# Substitutions in a minibinder against a DUF424 domain-containing protein

The target, a DUF424 domain-containing protein from unclassified Theionarchaea: MDIYVRTIKTATEVLVAACDADLLGKTFEENDLTLEVKSDFYGGDCIALQACDHLFTEATILNLVGEKVVRKAVELGLVNPQNILKIGATVHAQMVRL

The starting minibinder, 89 residues long: MKRKIDVTDEILKALEEIAEKFNEKVDKKKVKRFLRKFRKKKKEFTDDEIKQFFLNLVNFFFPPKITAEEYLKIVSAAQEFIRALLKKR

This is the structural model for those sequences.
């Protein structure tokens, strides 16, 4: 079970953008919202879902699309399930440390 | 309600300031429609809910040409406005 993960680090932040691998390049719509799973954004390294724990835990900013990556982030205590946004046939979640 | 409008106006102003900083345009009509739905859900919001709502606005109203690097800069700017907004409460 594979995911795409892009990591960008600065002196103060660690952005991790990830999606379920089968969603890359797809667009989901619901009402006024459009979620495009862009390769330029999410299309980083392809890794096994089981290998993502350290990457997600290190993040100060998470941006996730897909049931698998979002469920993993909930299991790790990084995403509150009440903050998961449903858009068409997929889910999206963000976490930002303040 | 005036408190709802004041919070909405502050959020819209912050989003416009971030957009100007990054040479992006905000579709005010679309944002106001989204904010109206937020207010309909309930009358009082926790700090976490306000934060998540603002993050959703950033994610969906800075359009799909944003790279991960640009998103990081925008979210970093948004953190500063969110902190300031929540301190006023």

The site lies mostly on the target's strands. Binder helix 3 crosses target L33, L35, L85 and Q94, helix 4 runs from target F41 and L15 to V96 and L98, and helix 2 reaches target D32. All structures and binding changes here are computed predictions, not laboratory measurements.

Each design is made from, and compared with, the best so far, called the template. Substituted residues always belong to the binder.

## Design 1: R33->K

R33, in helix 2, forms a salt bridge with target D32. With lysine there, the design ranks about the same, and the template stays. K33 keeps the bridge, so either positive side chain seems to serve.

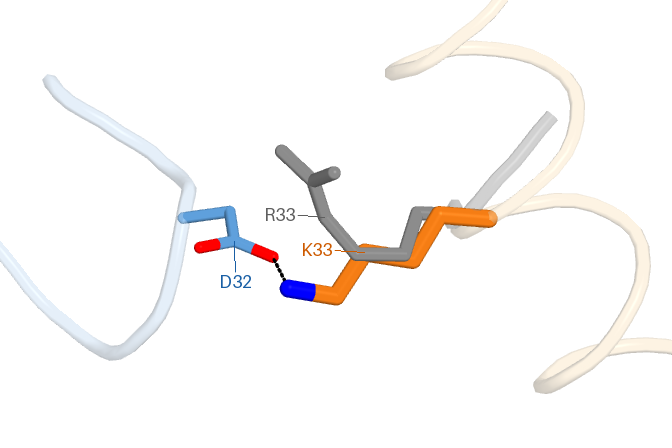
R33->K beside target D32, with the old side chain gray, the new one orange and the target residue blue. Each close-up shows one of several predicted models, with close polar atoms joined by dashes; the discussion ignores those that don't recur across predictions.

## Design 2: A68->Y/L72->M/Q79->N

Along helix 4, A68 touches target F41, L72 meets target I8, E13 and L15, and Q79 lies against target V96 and L98 while hydrogen-bonding to the R97 backbone. Predicted affinity is far lower.

Y68 and M72 reach additional target residues, including R6 and T10 respectively, but the shorter N79 loses the backbone bond, and binder E69, Y71 and I82 lose contacts. A bulky tyrosine may displace the helix.

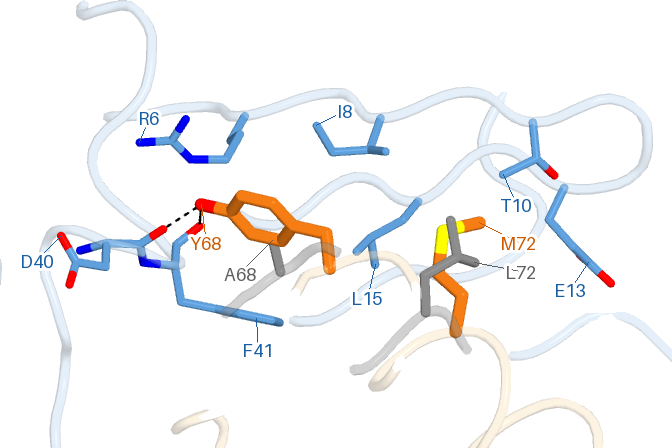
L72->M and A68->Y among target R6, I8, T10, L15 and F41.

## Design 3: L55->Y/A68->R/I82->A

L55 touches target V96 and makes a backbone hydrogen bond to target Q94, while A68 and I82 rest on target F41 and L98, respectively. The design ranks far worse. Its position on the target is too uncertain for contacts to explain why.

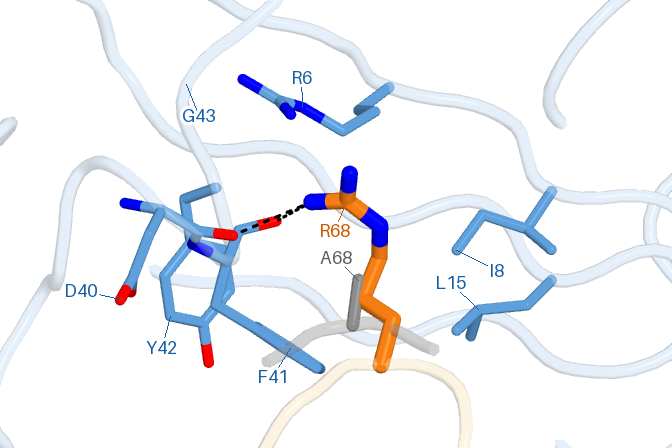
A68->R near target R6, I8, D40 and F41.

## Design 4: L55->M/I82->M/R83->K

L55 sits by target Q94 and V96, and both I82 and R83 lean on target L98. The modelled interface deteriorates. M55 and K83 keep those partners, but M82 has no stable contact. Flexible methionines may fit less snugly than the branched residues they replace.

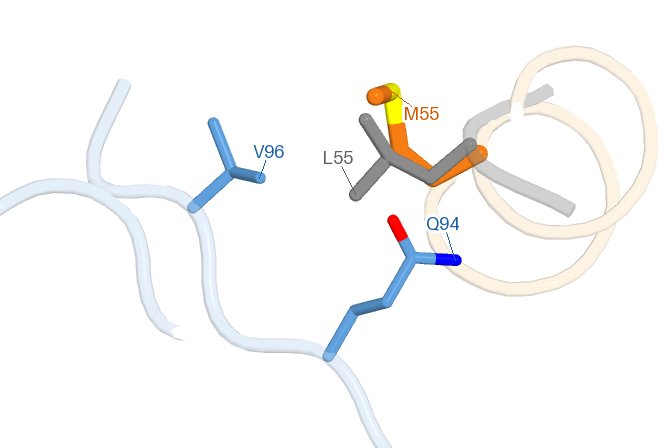
L55->M beside target Q94 and V96.

## Design 5: I5->P/N59->Q/L72->V

Loop residue I5 has no lasting target contact. N59 hydrogen-bonds to target N63 and H92 and touches Q94, and L72 meets target I8, E13 and L15. This design is predicted to bind better and becomes the template.

P5 stays off the interface, Q59 bonds to target N63 and rests against H92, and V72 gives up target I8. Elsewhere, binder D48 gains a hydrogen bond to target N80, binder L55 reaches target M95, and binder I66 makes a backbone bond to target K38. The binder may settle more favorably, though no single substitution can be credited.

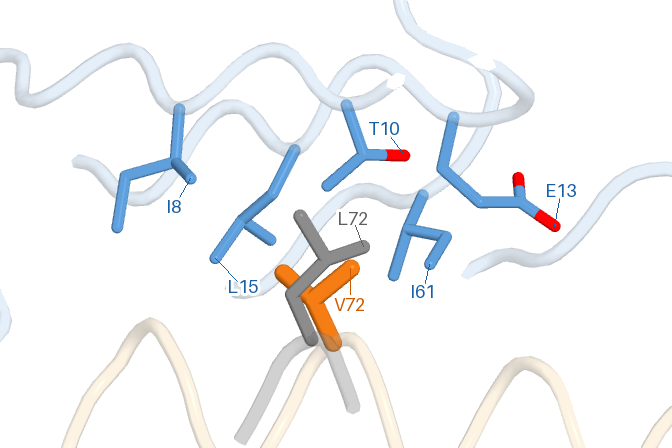
L72->V among target I8, E13 and L15.

## Design 6: F60->L/A68->P/V72->A

F60 covers a largely hydrophobic patch of target L33, T34, L35, L85, I87 and H92. A68 touches target F41, and V72 target E13 and L15. Predicted affinity hardly changes, so the template stays.

L60 retains only target L33 and L85, A72 only target L15, and P68 adds target R6 and I8. Leucine may cover enough of the patch, or gains may offset losses.

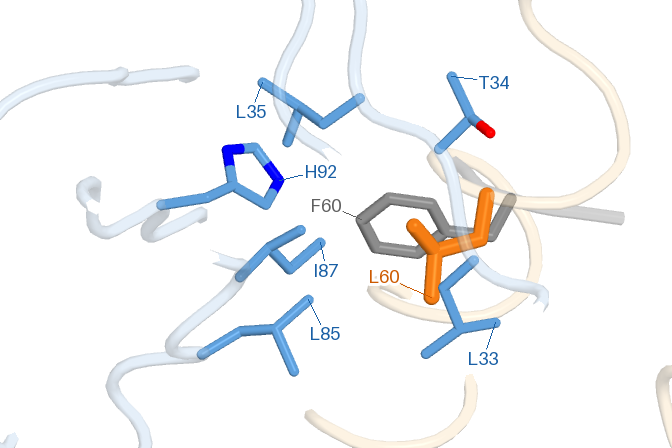
F60->L against target L33, L35, L85 and I87.

## Design 7: Q79->D

Q79 contacts target V96, L98 and the R97 backbone. The aspartate design ranks about level and is not kept. D79 touches only target L98, suggesting that glutamine's backbone bond is dispensable and that its loss alone does not explain design 2.

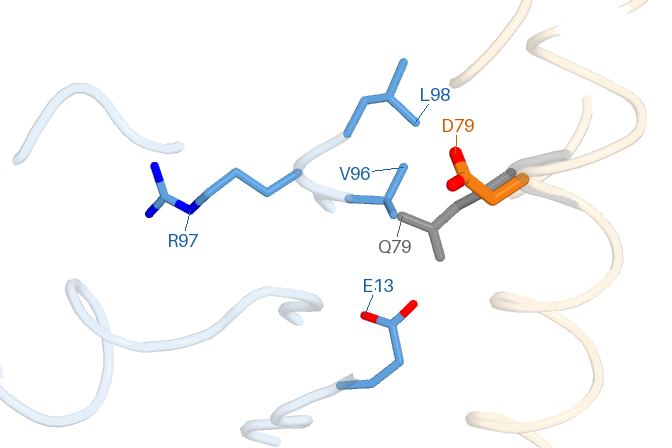
Q79->D near target E13, V96, R97 and L98.

## Design 8: F60->A/I66->L/E69->Y

F60 fills the hydrophobic patch, I66 has a backbone bond to target K38, and E69 touches target I8. The design is predicted to bind worse. A60 only grazes target L33, L66 loses the bond, and Y69 moves to target T10. Uncovering the patch is a plausible cost.

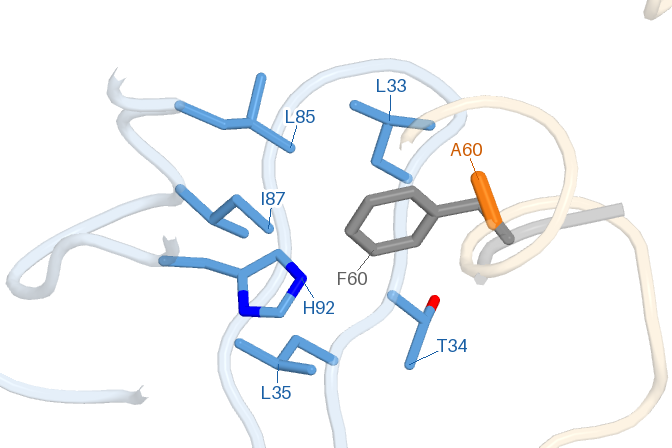
F60->A over target L33, L35, L85 and I87.

## Design 9: N56->L/F60->R/Q79->K

N56 hydrogen-bonds to target Q94, F60 occupies the patch, and Q79 lies along target V96 to L98. The combination ranks worse.

L56 cannot make the side-chain bond. R60 forms a salt bridge with target D32 but keeps only L33 of the patch, while K79 adds a bridge to target E13. The new charge pairs apparently fail to repay the lost packing and hydrogen bonding.

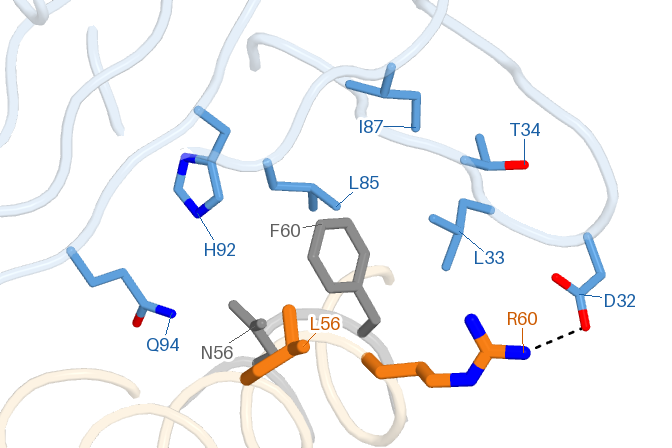
F60->R and N56->L near target D32, L33, L85 and Q94.

## Design 10: K51->Y/L55->Q/Q79->E

K51 bonds to the target V96 backbone and touches V96 and L98. L55 lies over target Q94 to V96, and Q79 along target V96 to L98. Predicted affinity is lower.

Y51 loses the backbone bond, polar Q55 packs less widely, and binder D48 loses its hydrogen bonds. E79 brings a negative charge near target E13. Repulsion may contribute, but aspartate is tolerated here, so the other losses may matter more.

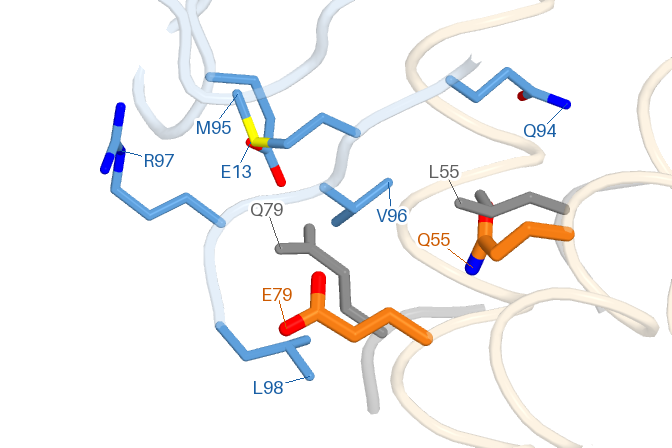
Q79->E and L55->Q beside target E13 and Q94 to L98.

## Design 11: F34->N/K65->D/A68->Y

F34 rests on target L33, K65 brushes target K38, and A68 meets target F41. Here the modelled interface deteriorates.

N34 trades hydrophobic packing for a hydrogen bond to target D32, and D65 remains peripheral. Y68 adds target R6 and I8 while binder E69 loses its contact with the latter, as in design 2, again hinting at crowding.

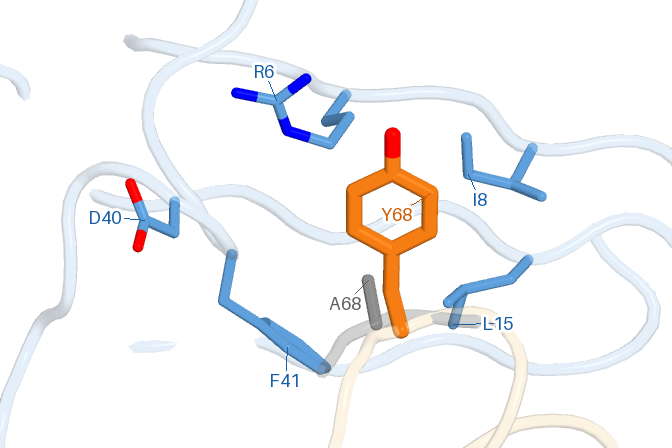
A68->Y among target R6, I8 and F41.

## Design 12: Q79->K

Q79 touches target V96 and L98 and bonds to the R97 backbone. With lysine, predicted affinity is higher, and this design becomes the template.

K79 preserves those contacts and adds a salt bridge to target E13. Its hydrocarbon stem can pack while its charged tip pairs, which probably explains the gain. In design 9, the accompanying substitutions seem to mask this benefit.

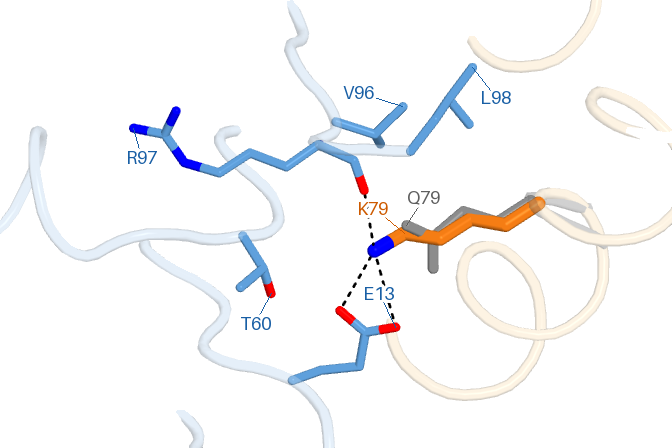
Q79->K with target E13, V96, R97 and L98.

## Design 13: E44->K

E44 sits in a loop without a regular target partner. Reversing its charge leaves the ranking essentially unchanged, and the template stays. K44 also finds no partner, so it is probably too distant to matter.

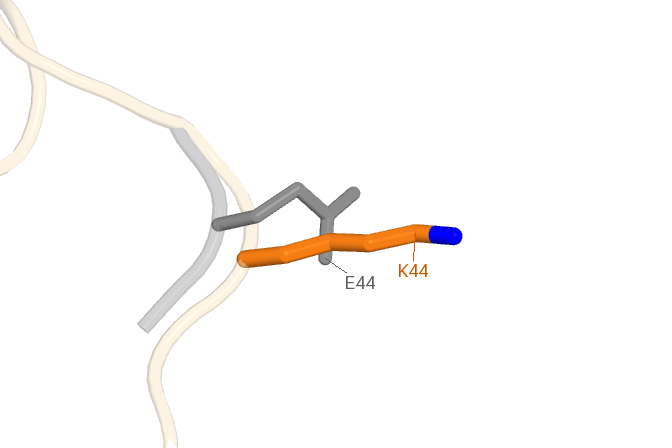
E44->K, with no target residue near enough to draw.

## Design 14: F60->W/A68->G/K79->R

F60 covers the patch, A68 touches target F41, and K79 pairs with target E13. The result is predicted to bind worse.

W60 keeps the same partners, G68 makes only glancing contacts, and R79 keeps the bridge but leaves target V96. Binder F34 and F61 both lose target L33. Tryptophan may crowd these neighbors, and glycine may loosen helix 4.

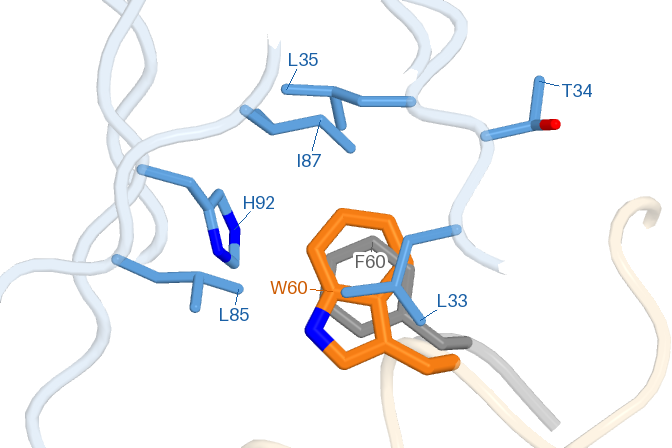
F60->W against target L33, L35, L85 and H92.

## Design 15: D48->Q/K79->W/I82->L

D48 hydrogen-bonds to target N80 and N83, K79 engages target E13 and V96 to L98, and I82 touches target L98. This design ranks worse.

Q48 loses those bonds, W79 still packs but lacks the salt bridge and backbone bond, and L82 makes no lasting contact. The missing polar links are a likely cost.

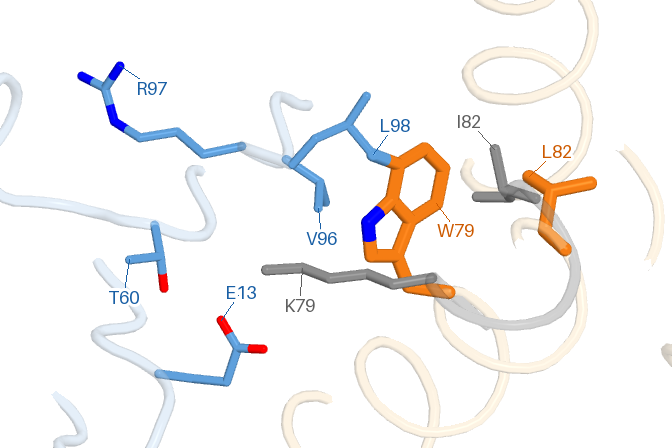
K79->W and I82->L near target E13, V96 and L98.

## Design 16: R33->K/R39->A/P63->L

R33 pairs with target D32, whereas R39 in helix 2 and P63 in helix 3 have no consistent target contact. The modelled interface improves, and all three substitutions enter the template.

K33 keeps the bridge and A39 stays off the target. L63 rests against target F41 and makes a backbone bond to target K38, while binder F38 gains target L33 and L85. L63 is the likeliest contributor, since it adds hydrophobic contact and R33->K alone is neutral in design 1, but its effect is not isolated.

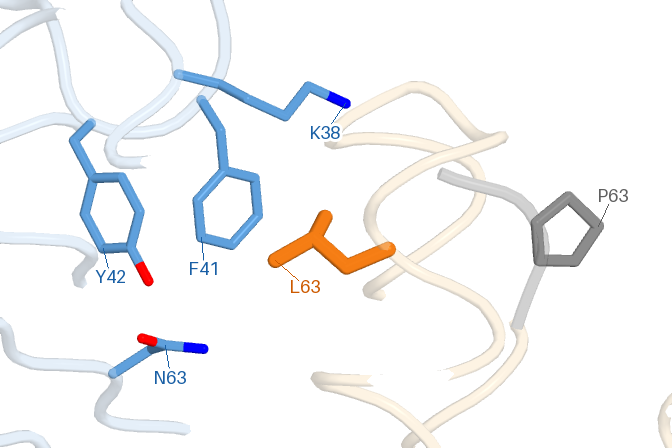
P63->L near target K38, F41 and Y42, with the old binder overlaid on the new pose.

## Design 17: L55->H

L55 lies across target Q94, M95 and V96, with a backbone bond to Q94. Histidine alone makes predicted affinity far lower.

H55 keeps the bond and target V96 but no longer packs against target Q94 or M95. A flat, polar ring probably fits poorly where leucine's branched, nonpolar side chain sits.

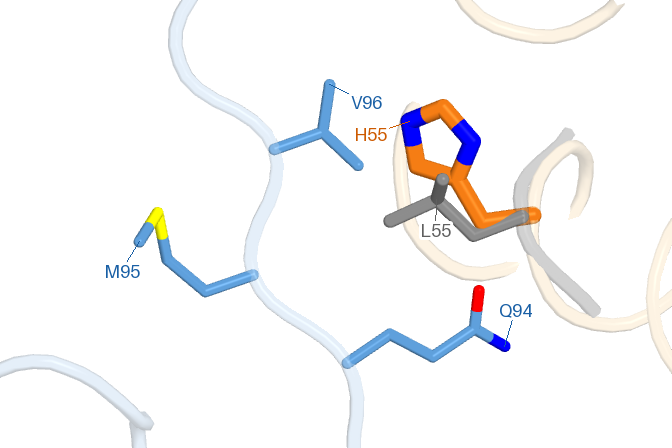
L55->H against target Q94, M95 and V96.

## Design 18: Q52->M/A68->E/V72->A

Q52 touches target N83 and bonds to the target Q94 backbone. A68 meets target F41, and V72 target E13 and L15. The design ranks about the same and is not adopted.

M52 keeps target N83 without the bond, E68 adds target I8, and A72 retains target L15. These positions seem to allow some variation, although opposing effects could cancel.

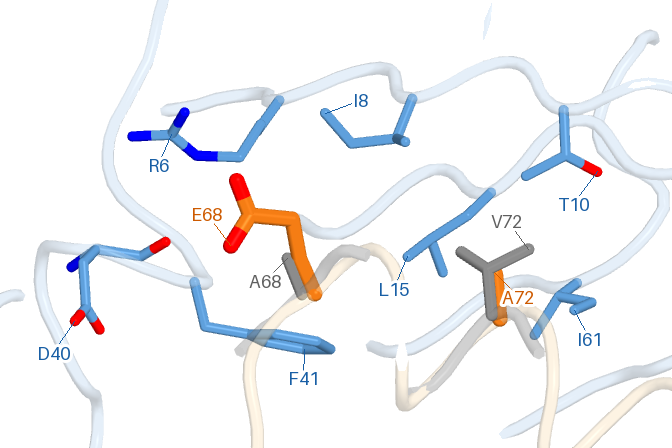
A68->E and V72->A among target I8, L15 and F41.

## The best design and what the target wants

Design 16 is the best overall: MKRKPDVTDEILKALEEIAEKFNEKVDKKKVKKFLRKFAKKKKEFTDDEIKQFFLNLVQFFFLPKITAEEYVKIVSAAKEFIRALLKKR

It carries I5->P/R33->K/R39->A/N59->Q/P63->L/L72->V/Q79->K, ranks far better than the start, and has a confidently predicted interface.

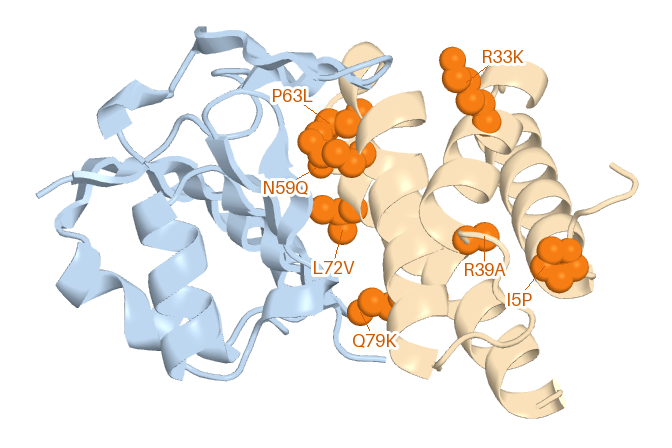
The final complex, with the target pale blue, the binder pale orange and side chains changed from the start as orange spheres.

The clearest preferences come from single substitutions. The predictions favor leucine at binder position 55, against target Q94 to V96, and lysine at 79, pairing with target E13 while packing against V96 and L98.

Combined substitutions give less certain guidance. They favor phenylalanine or leucine at binder position 60 for the target's hydrophobic patch, leucine at 63 beside target F41, and glutamine at 59 together with valine at 72. They also support keeping binder F34 and I82 for packing and D48 for hydrogen bonds. Binder Y71, never varied, bonds to target N63 and Q94, and either lysine or arginine at binder position 33 can pair with target D32.

The predictions argue most directly against histidine at binder position 55. Other choices to treat cautiously, all seen only in combinations, are tyrosine, methionine or glutamine at 55; alanine, arginine or tryptophan at 60; and tyrosine, arginine or glycine at 68. Overall, they favor preserving the close hydrophobic fit and adding charge pairs where no packing is given up.